# Nanobody variants against 5-carboxymethyl-2-hydroxymuconate isomerase

The target was 5-carboxymethyl-2-hydroxymuconate isomerase from an unclassified Armatimonadota bacterium, possibly a single domain of it. The site was a largely helical surface mixing acidic and small hydrophobic side chains. All structures were modeled, and every binding outcome came from a prediction rather than a measurement.

Target sequence: MPHIILETTSDVVENQDIVDILEVLVAKLSSFESISPASIKAYHSLRHTWQIGEGGPHGFIHCEVAILSGRPEKLVQTITDGMYQALIQAFERSHQSGEAGITLELRQMEKATYRK

Starting nanobody: EVQLLESGGGLVQPGGSLRLSCAASGRTFSIKAMGWFRQAPGKGREFVATIRLGDGSTYYGDSVKGRFTISRDNSKNTAYLQMNSLRAEDTAVYYCAARVVIRSDPSLKRLYLYWGQGTQVTVSS

The predicted pose of the binder on its target:
């Protein structure tokens, strides 16, 4: 089952719209033909205490998209790129200011060990 | 995917009118609002208008309120922007945009997931 796990530090200005941002990310993932919309679950983790290494931005935004394995690699990369573009658009102010680092990872879950 | 196909731009004299159209196609089940932003040379994208597809509620930017009217035809998945009393400062590329959420401020361009290619509107003597 696809999961969208969005993690932000509390200083991210877009946090005030986080429910809508989750809906945007769910809608983007749903737009890919190989994804069942009804199976997508998304949640947000807010970090109240964090530390950034020397020279980095003050905060961070990290998204993990977990989907079952088995898709061709080109399709996996297309999903990854599309989800990252939707993410940086949703956090456009943080992206343009550079005040938060924005990252996304697509993780492929093993079918053999997945149960529902 | 959703695709937005824009039409209706062009050259018009001050005081004139134009009507823009935006037709949505593809997997449109998640779209809850459609609208327009515009971008004049050297500026960012400015909110123009949006319409909620479910109940027809409309929202307008301050600079176009009273002159522009947004409408929809849900049977065609199409939104229309009627632009009257056009001024030189209305000159811009107009981008159709579609939104999958409706609870936040309708002017927040970062929450519009789908965008058209843009159509040029030029208002000059």
């Amino acid at each position: 089952m696809p999961h969208i796990i969005l993690e932000t530090t509390s200083d991210v200005v877009e946090n005030q719209d986080i429910v809508d941002i989750l809906e945007v990310l769910v809608a983007k993932l749903s737009s890919f033909e190989s994804i069942s919309p009804a199976s997508i679950k998304a949640y947000h983790s807010l970090r109240h205490t964090w530390q950034i290494g020397e020279g980095g931005p003050h905060g961070f935004i990290h998204c993990e998209v977990a989907i079952l394995s088995g898709r061709p690699e080109k399709l996996v990369q297309t999903i990854t790129d599309g989800m990252y573009q939707a993410l940086i658009q949703a956090f456009e102010r943080s992206h343009q200011s550079g005040e938060a680092g924005i990252t996304l990872e697509l993780r492929q879950m093993e079918k053999a060990t997945y149960r529902k | 995917e959703v695709q937005l196909l824009e039409s209706g731009g062009g050259l018009v004299q001050p005081g004139g009118s134009l009507r823009l159209s935006c037709a949505a196609s593809g997997r449109t089940f998640s779209i809850k609002a459609m609208g327009w932003f515009r971008q004049a040379p050297g500026k960012g994208r400015e909110f123009v208008a949006t319409i909620r597809l479910g109940d027809g509620s409309t929202y307008y930017g301050d600079s176009v309120k009273g002159r522009f009217t947004i409408s929809r035809d849900n049977s065609k998945n199409t939104a229309y922007l009627q632009m009257n009393s056009l001024r030189a400062e209305d000159t811009a590329v107009y981008y159709c945009a579609a939104r999958v959420v409706i609870r936040s401020d309708p002017s927040l361009k970062r929450l519009y997931l789908y965008w058209g290619q843009g159509t040029q509107v030029t208002v000059s003597s």

Numbering ran sequentially along each chain, without an antibody scheme. Every mutation lay in the nanobody's CDR3, which initially contacted target residues including D17, D20, E23, V24, A27, A90 and E92. Each variant was built on and compared with the incumbent, the best design at that point.

## 1. L111V/Y112F

L111 packed against target D20, and the backbone of Y112 hydrogen-bonded to target Q89. When modeled, L111V/Y112F appeared to impair binding severely, and the starting design stayed. No reliable pose emerged. Phenylalanine retains the backbone donor and acceptor, so the shorter side chain at 111 or the missing tyrosine hydroxyl may have mattered.

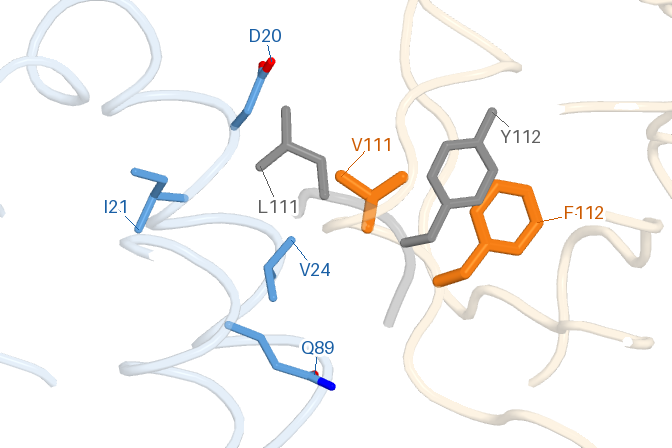
L111V/Y112F near target D20, I21, V24 and Q89, with old side chains gray, new ones orange and target residues blue. These views use one predicted model apiece and draw its polar contacts as dashes; the text goes by what most predictions agree on, which may be fewer bonds.

## 2. V101G/R110N

V101 rested on target D20 and E23. R110 formed a salt bridge with target D17, packed on E14 and A90, and hydrogen-bonded to the A90 backbone. V101G/R110N was flagged for a predicted affinity gain and became the incumbent.

G101 only grazed the target, while N110 kept just the A90 contacts. The salt bridge to target D20 passed from binder R103 to R99, with R103 now engaging D20 through its backbone. Binder V100 gained packing on target E23, and binder E1 lost its backbone bond to target S31. Smaller residues may have let the loop settle differently, though neither mutation was tested alone.

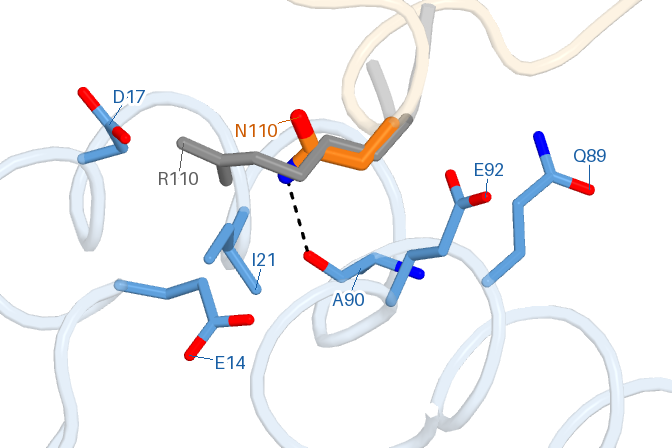
R110N near target E14, D17, A90 and E92.

## 3. I102L/Y112T

I102 lay at the edge of target D20 and E23, and Y112 made its backbone bond to Q89. Introducing I102L/Y112T greatly impaired predicted binding, and the variant was discarded. Its placement was uncertain. With so mild a change at 102, loss of the tyrosine was the likelier cause.

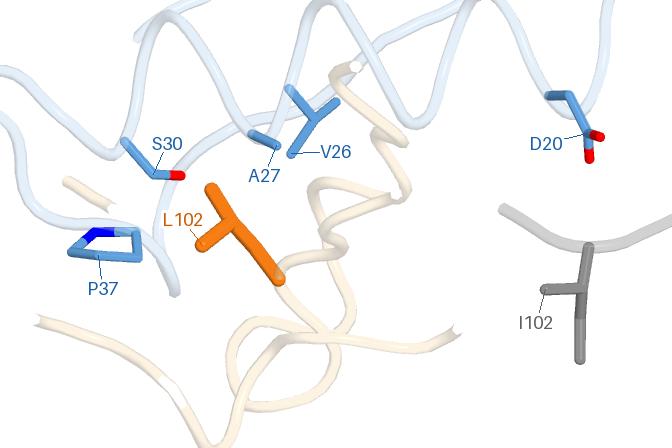
I102L, overlaid on the earlier design's pose, near target D20, V26, A27 and S30.

## 4. S104H/N110T

S104 packed on and hydrogen-bonded to target D17, while its backbone bonded to D20. N110 contacted target A90. For S104H/N110T, computed binding strength shrank sharply, leaving the incumbent in place. No dependable complex was obtained. Histidine may have been unable to reproduce the close fit of serine's hydroxyl.

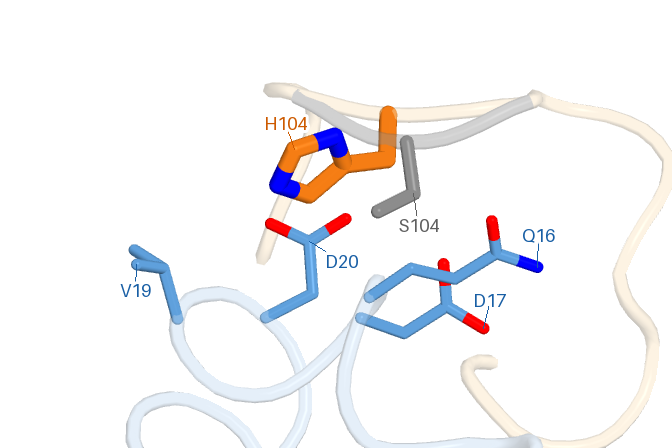
S104H near target Q16, D17, V19 and D20.

## 5. S104K/L108A

S104 bridged target D17 and D20, whereas L108 only brushed D17. S104K/L108A was expected to lower affinity substantially and was dropped. The pose was unresolved. Although lysine complements aspartate in charge, charge alone apparently could not make up for the changes.

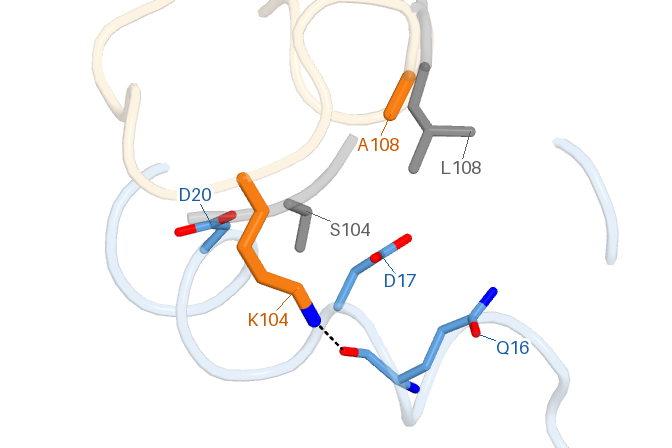
S104K/L108A near target Q16, D17 and D20.

## 6. S104T/N110H

S104 bonded to the target's D17 and D20, and N110 to its A90 backbone. In the model, S104T/N110H appeared to weaken binding greatly and was not retained. It had no trustworthy pose. Threonine keeps a hydroxyl, so its added methyl or the histidine ring at 110 may have fitted poorly.

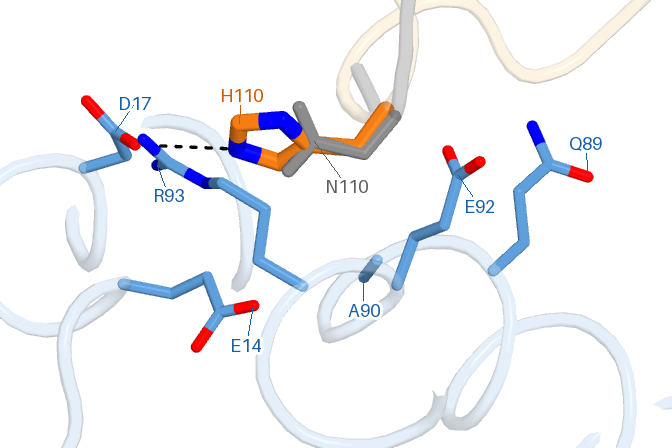
N110H near target Q89, A90, E92 and R93.

## 7. R99L/Y112N

R99 paired with target D20, and the Y112 backbone with Q89. R99L/Y112N was flagged for a large predicted affinity loss and set aside. The nanobody could not be placed reliably. Leucine cannot form a salt bridge, a plausible cause, although the tyrosine was removed as well.

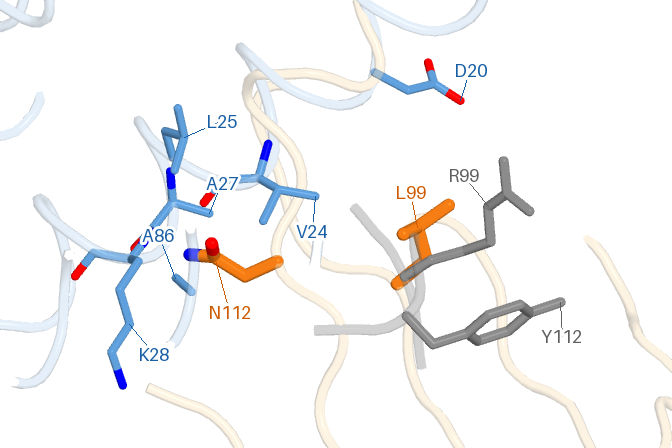
R99L/Y112N, overlaid on the earlier design's pose, near target D20, V24, A27 and K28.

## 8. S104A/L108T

S104 hydrogen-bonded to target D17, which L108 scarcely reached. Once introduced, S104A/L108T markedly impaired modeled binding, and the incumbent stood.

A104 packed on target D17 and D20 and kept the backbone bond to D20, but the hydrogen bond to D17 disappeared. T108 remained peripheral, and binder L111 gained packing on target I21. This suggested that the serine hydroxyl mattered beyond its small size.

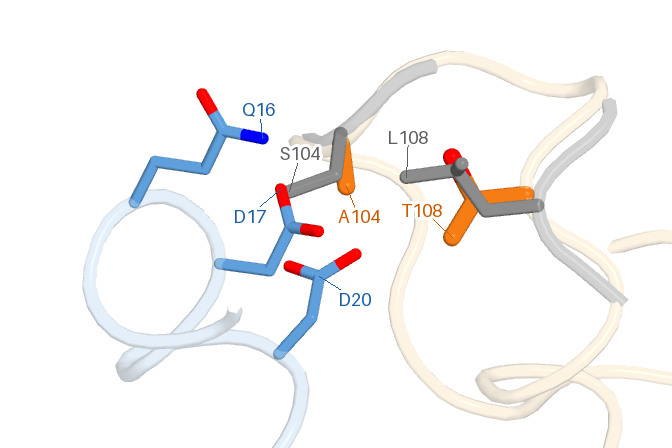
S104A/L108T near target Q16, D17 and D20.

## 9. G101Y/I102A

G101 and I102 both made marginal contact with target D20 and E23. With G101Y/I102A, predicted binding strength fell steeply, and neither mutation was kept. No convincing pose resulted. Tyrosine may have crowded the helix or restricted a backbone that glycine had left flexible.

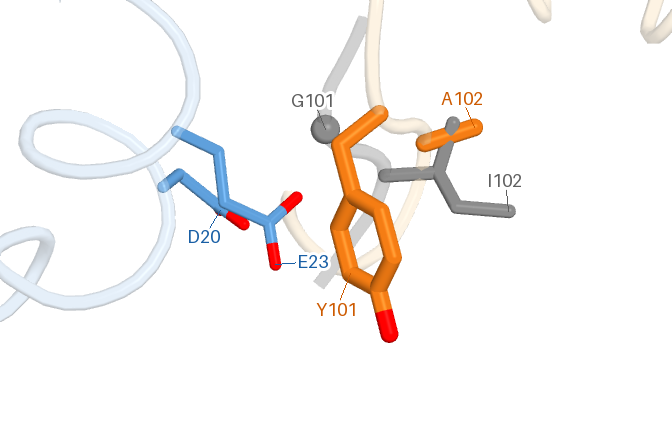
G101Y/I102A near target D20 and E23.

## 10. I102Y/Y114G

I102 skirted target D20 and E23, and Y114 skirted A27. I102Y/Y114G was expected to reduce affinity greatly and was rejected. The pose was uncertain, and such faint original contacts did not explain the loss.

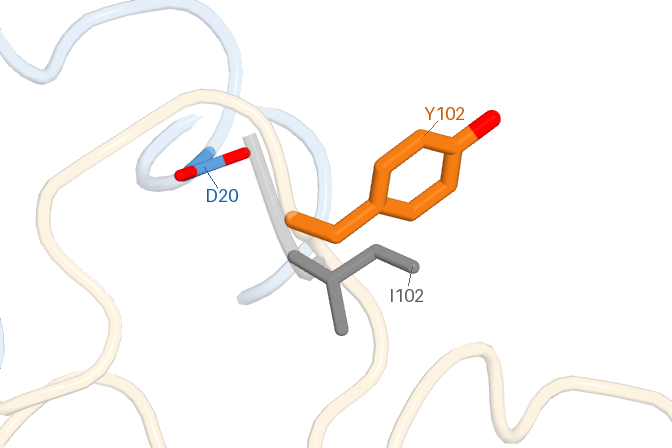
I102Y near target D20.

## 11. G101R/L111Y

G101 sat lightly beside target D20 and E23, while L111 packed on D17 and D20. Modeling of G101R/L111Y indicated much weaker binding, so the incumbent remained. No credible complex formed. Both residues grew, and crowding may have outweighed any attraction between arginine and the acidic helix.

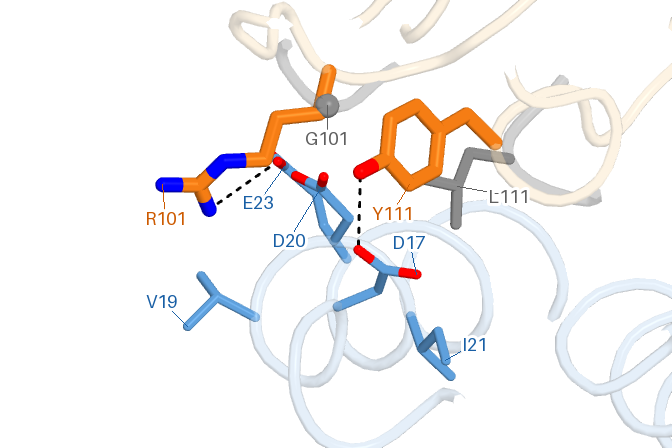
G101R/L111Y near target D17, D20, I21 and E23.

## 12. L111M/Y114W

L111 lay against target D17 and D20, and Y114 just reached A27. L111M/Y114W was flagged for a major predicted loss of affinity and was not carried forward.

M111 added packing on target I21, and W114 packed on A27. Binder R103 regained its salt bridge and packing with target D20, and binder E1 its backbone bond to S31, while S104 lost packing on D17. These mostly added contacts did not account for the outcome.

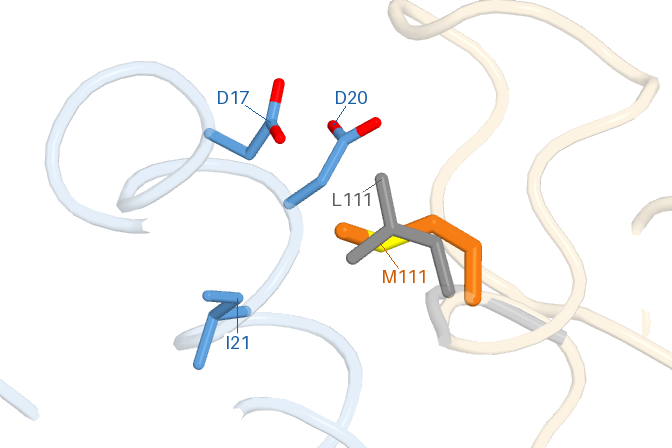
L111M near target D17, D20 and I21.

## 13. I102D/N110G

I102 hardly contacted target D20 and E23. N110 packed on target A90 and hydrogen-bonded to its backbone. Introducing I102D/N110G improved predicted binding, and this variant became the incumbent.

D102 stayed peripheral, and G110 only skimmed target Q89, A90 and E92. Binder S104 gained a hydrogen bond to target D20, and L111 shifted from D17 onto the hydrophobic I21. Binder E1 lost its bonds to target K28 and S31. The benefit was plausibly indirect, through better seating of the loop, and could not be assigned to either mutation.

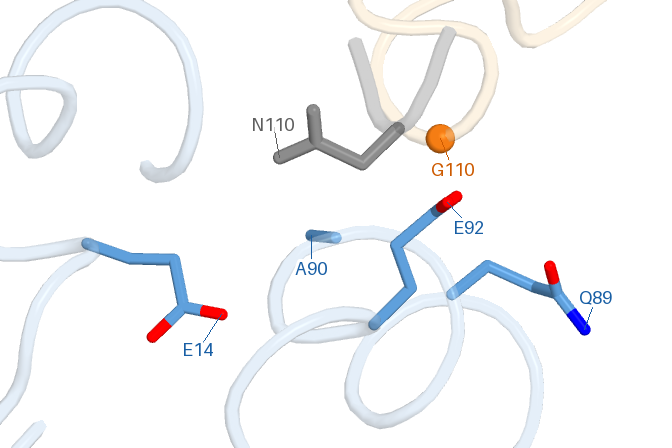
N110G near target E14, Q89, A90 and E92.

## 14. R99L/R103H

R99 formed a salt bridge with target D20. R103 formed one with E23, packed on V19 and bonded to D20 through its backbone. For R99L/R103H, computed binding strength dropped far below that of the incumbent, which was retained. No reliable pose was found, probably because both positive charges facing the acidic helix had been removed.

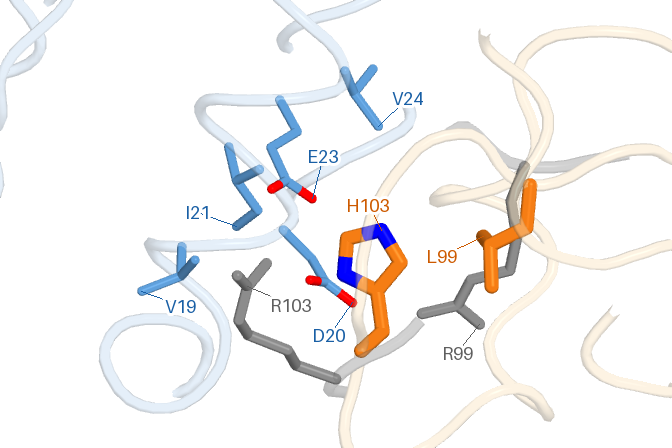
R99L/R103H, overlaid on the earlier design's pose, near target V19, D20 and E23.

## 15. G101A/S104L

G101 bordered target D20 and E23, while S104 now hydrogen-bonded to both D17 and D20. G101A/S104L was expected to lower affinity sharply and was discarded. Its placement was doubtful. Leucine offers the carboxylates no side-chain donor, and alanine may also have stiffened the loop.

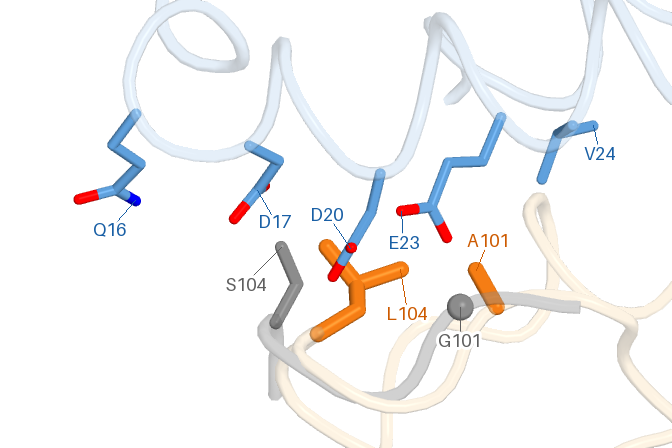
G101A/S104L near target D17, D20 and E23.

## 16. R103K/S104Y

R103 engaged target V19, D20 and E23, and S104 engaged D17 and D20. As modeled, R103K/S104Y appeared to impair binding heavily, leaving the incumbent unchanged.

K103 preserved the V19 packing and E23 salt bridge but lost the backbone bond to D20. Y104 packed on target D17, V19 and D20 and kept its own backbone bond, yet made neither of serine's side-chain hydrogen bonds. Broader packing apparently could not replace precise polar contacts.

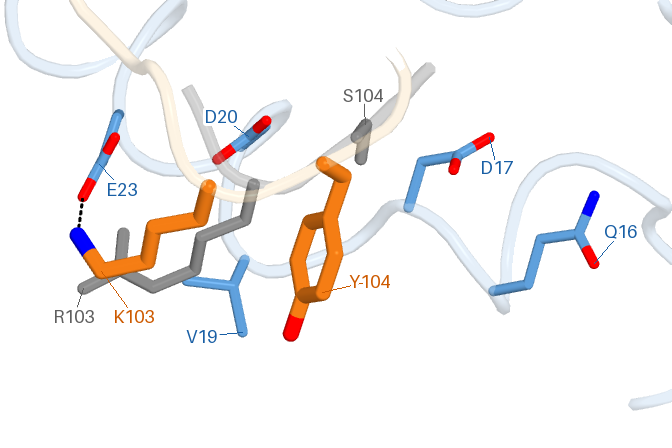
R103K/S104Y near target D17, V19, D20 and E23.

## 17. R99Y/K109N

R99 paired with target D20, and K109 packed on and paired with target E92. R99Y/K109N was flagged for a severe predicted affinity loss and was not adopted. The pose was unresolved. Neutral replacements for both salt-bridging residues were the likely reason.

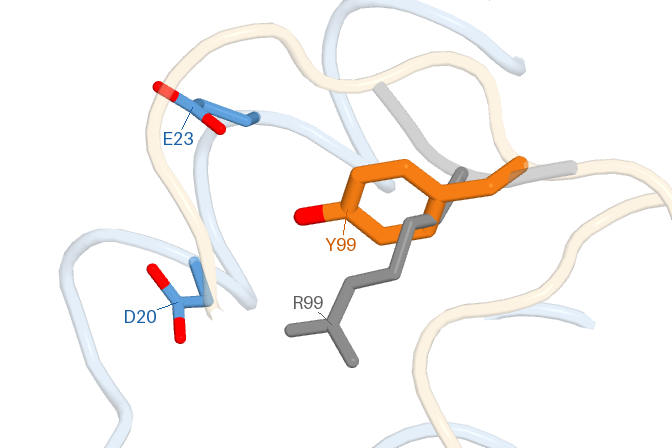
R99Y near target D20 and E23.

## Best design and target preferences

The best design was variant 13, carrying V101G/I102D/R110G relative to the start. Its predicted binding was far better than the starting nanobody's, and its interface was modeled with confidence.

Final nanobody: EVQLLESGGGLVQPGGSLRLSCAASGRTFSIKAMGWFRQAPGKGREFVATIRLGDGSTYYGDSVKGRFTISRDNSKNTAYLQMNSLRAEDTAVYYCAARVGDRSDPSLKGLYLYWGQGTQVTVSS

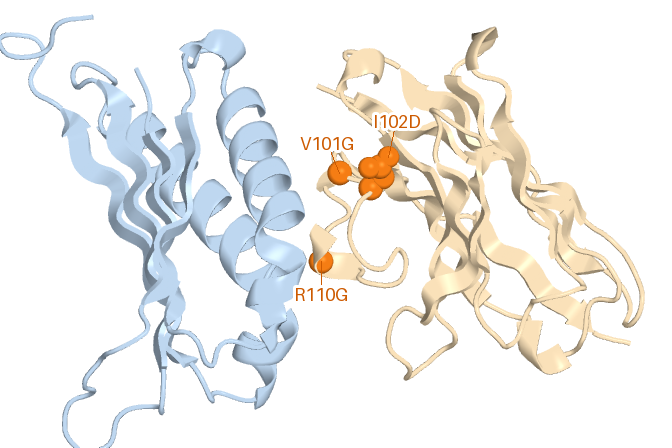
The final complex, with the target pale blue, the binder pale orange and side chains that differ from the start as orange spheres.

The predictions favored long, positively charged side chains facing the target's carboxylates: binder R99 with D20, R103 with E23, and K109 with E92. They also favored a small hydrogen-bond donor at 104, where serine engaged target D17 and D20 and every variant replacing it fared far worse. Aliphatic residues completed the interface, with binder V100 on target E23, V24 and A27, L111 on I21 and A90, and L113 on A27 and K28.

Glycine at binder positions 101 and 110, together with aspartate at 102, was favored despite making little contact. The changes to avoid were enlarging 101, neutralizing the salt-bridging residues, and replacing S104, L111 or Y112. Because mutations always came in pairs, these single-position preferences remained inferences, and extra contacts alone did not ensure stronger predicted binding.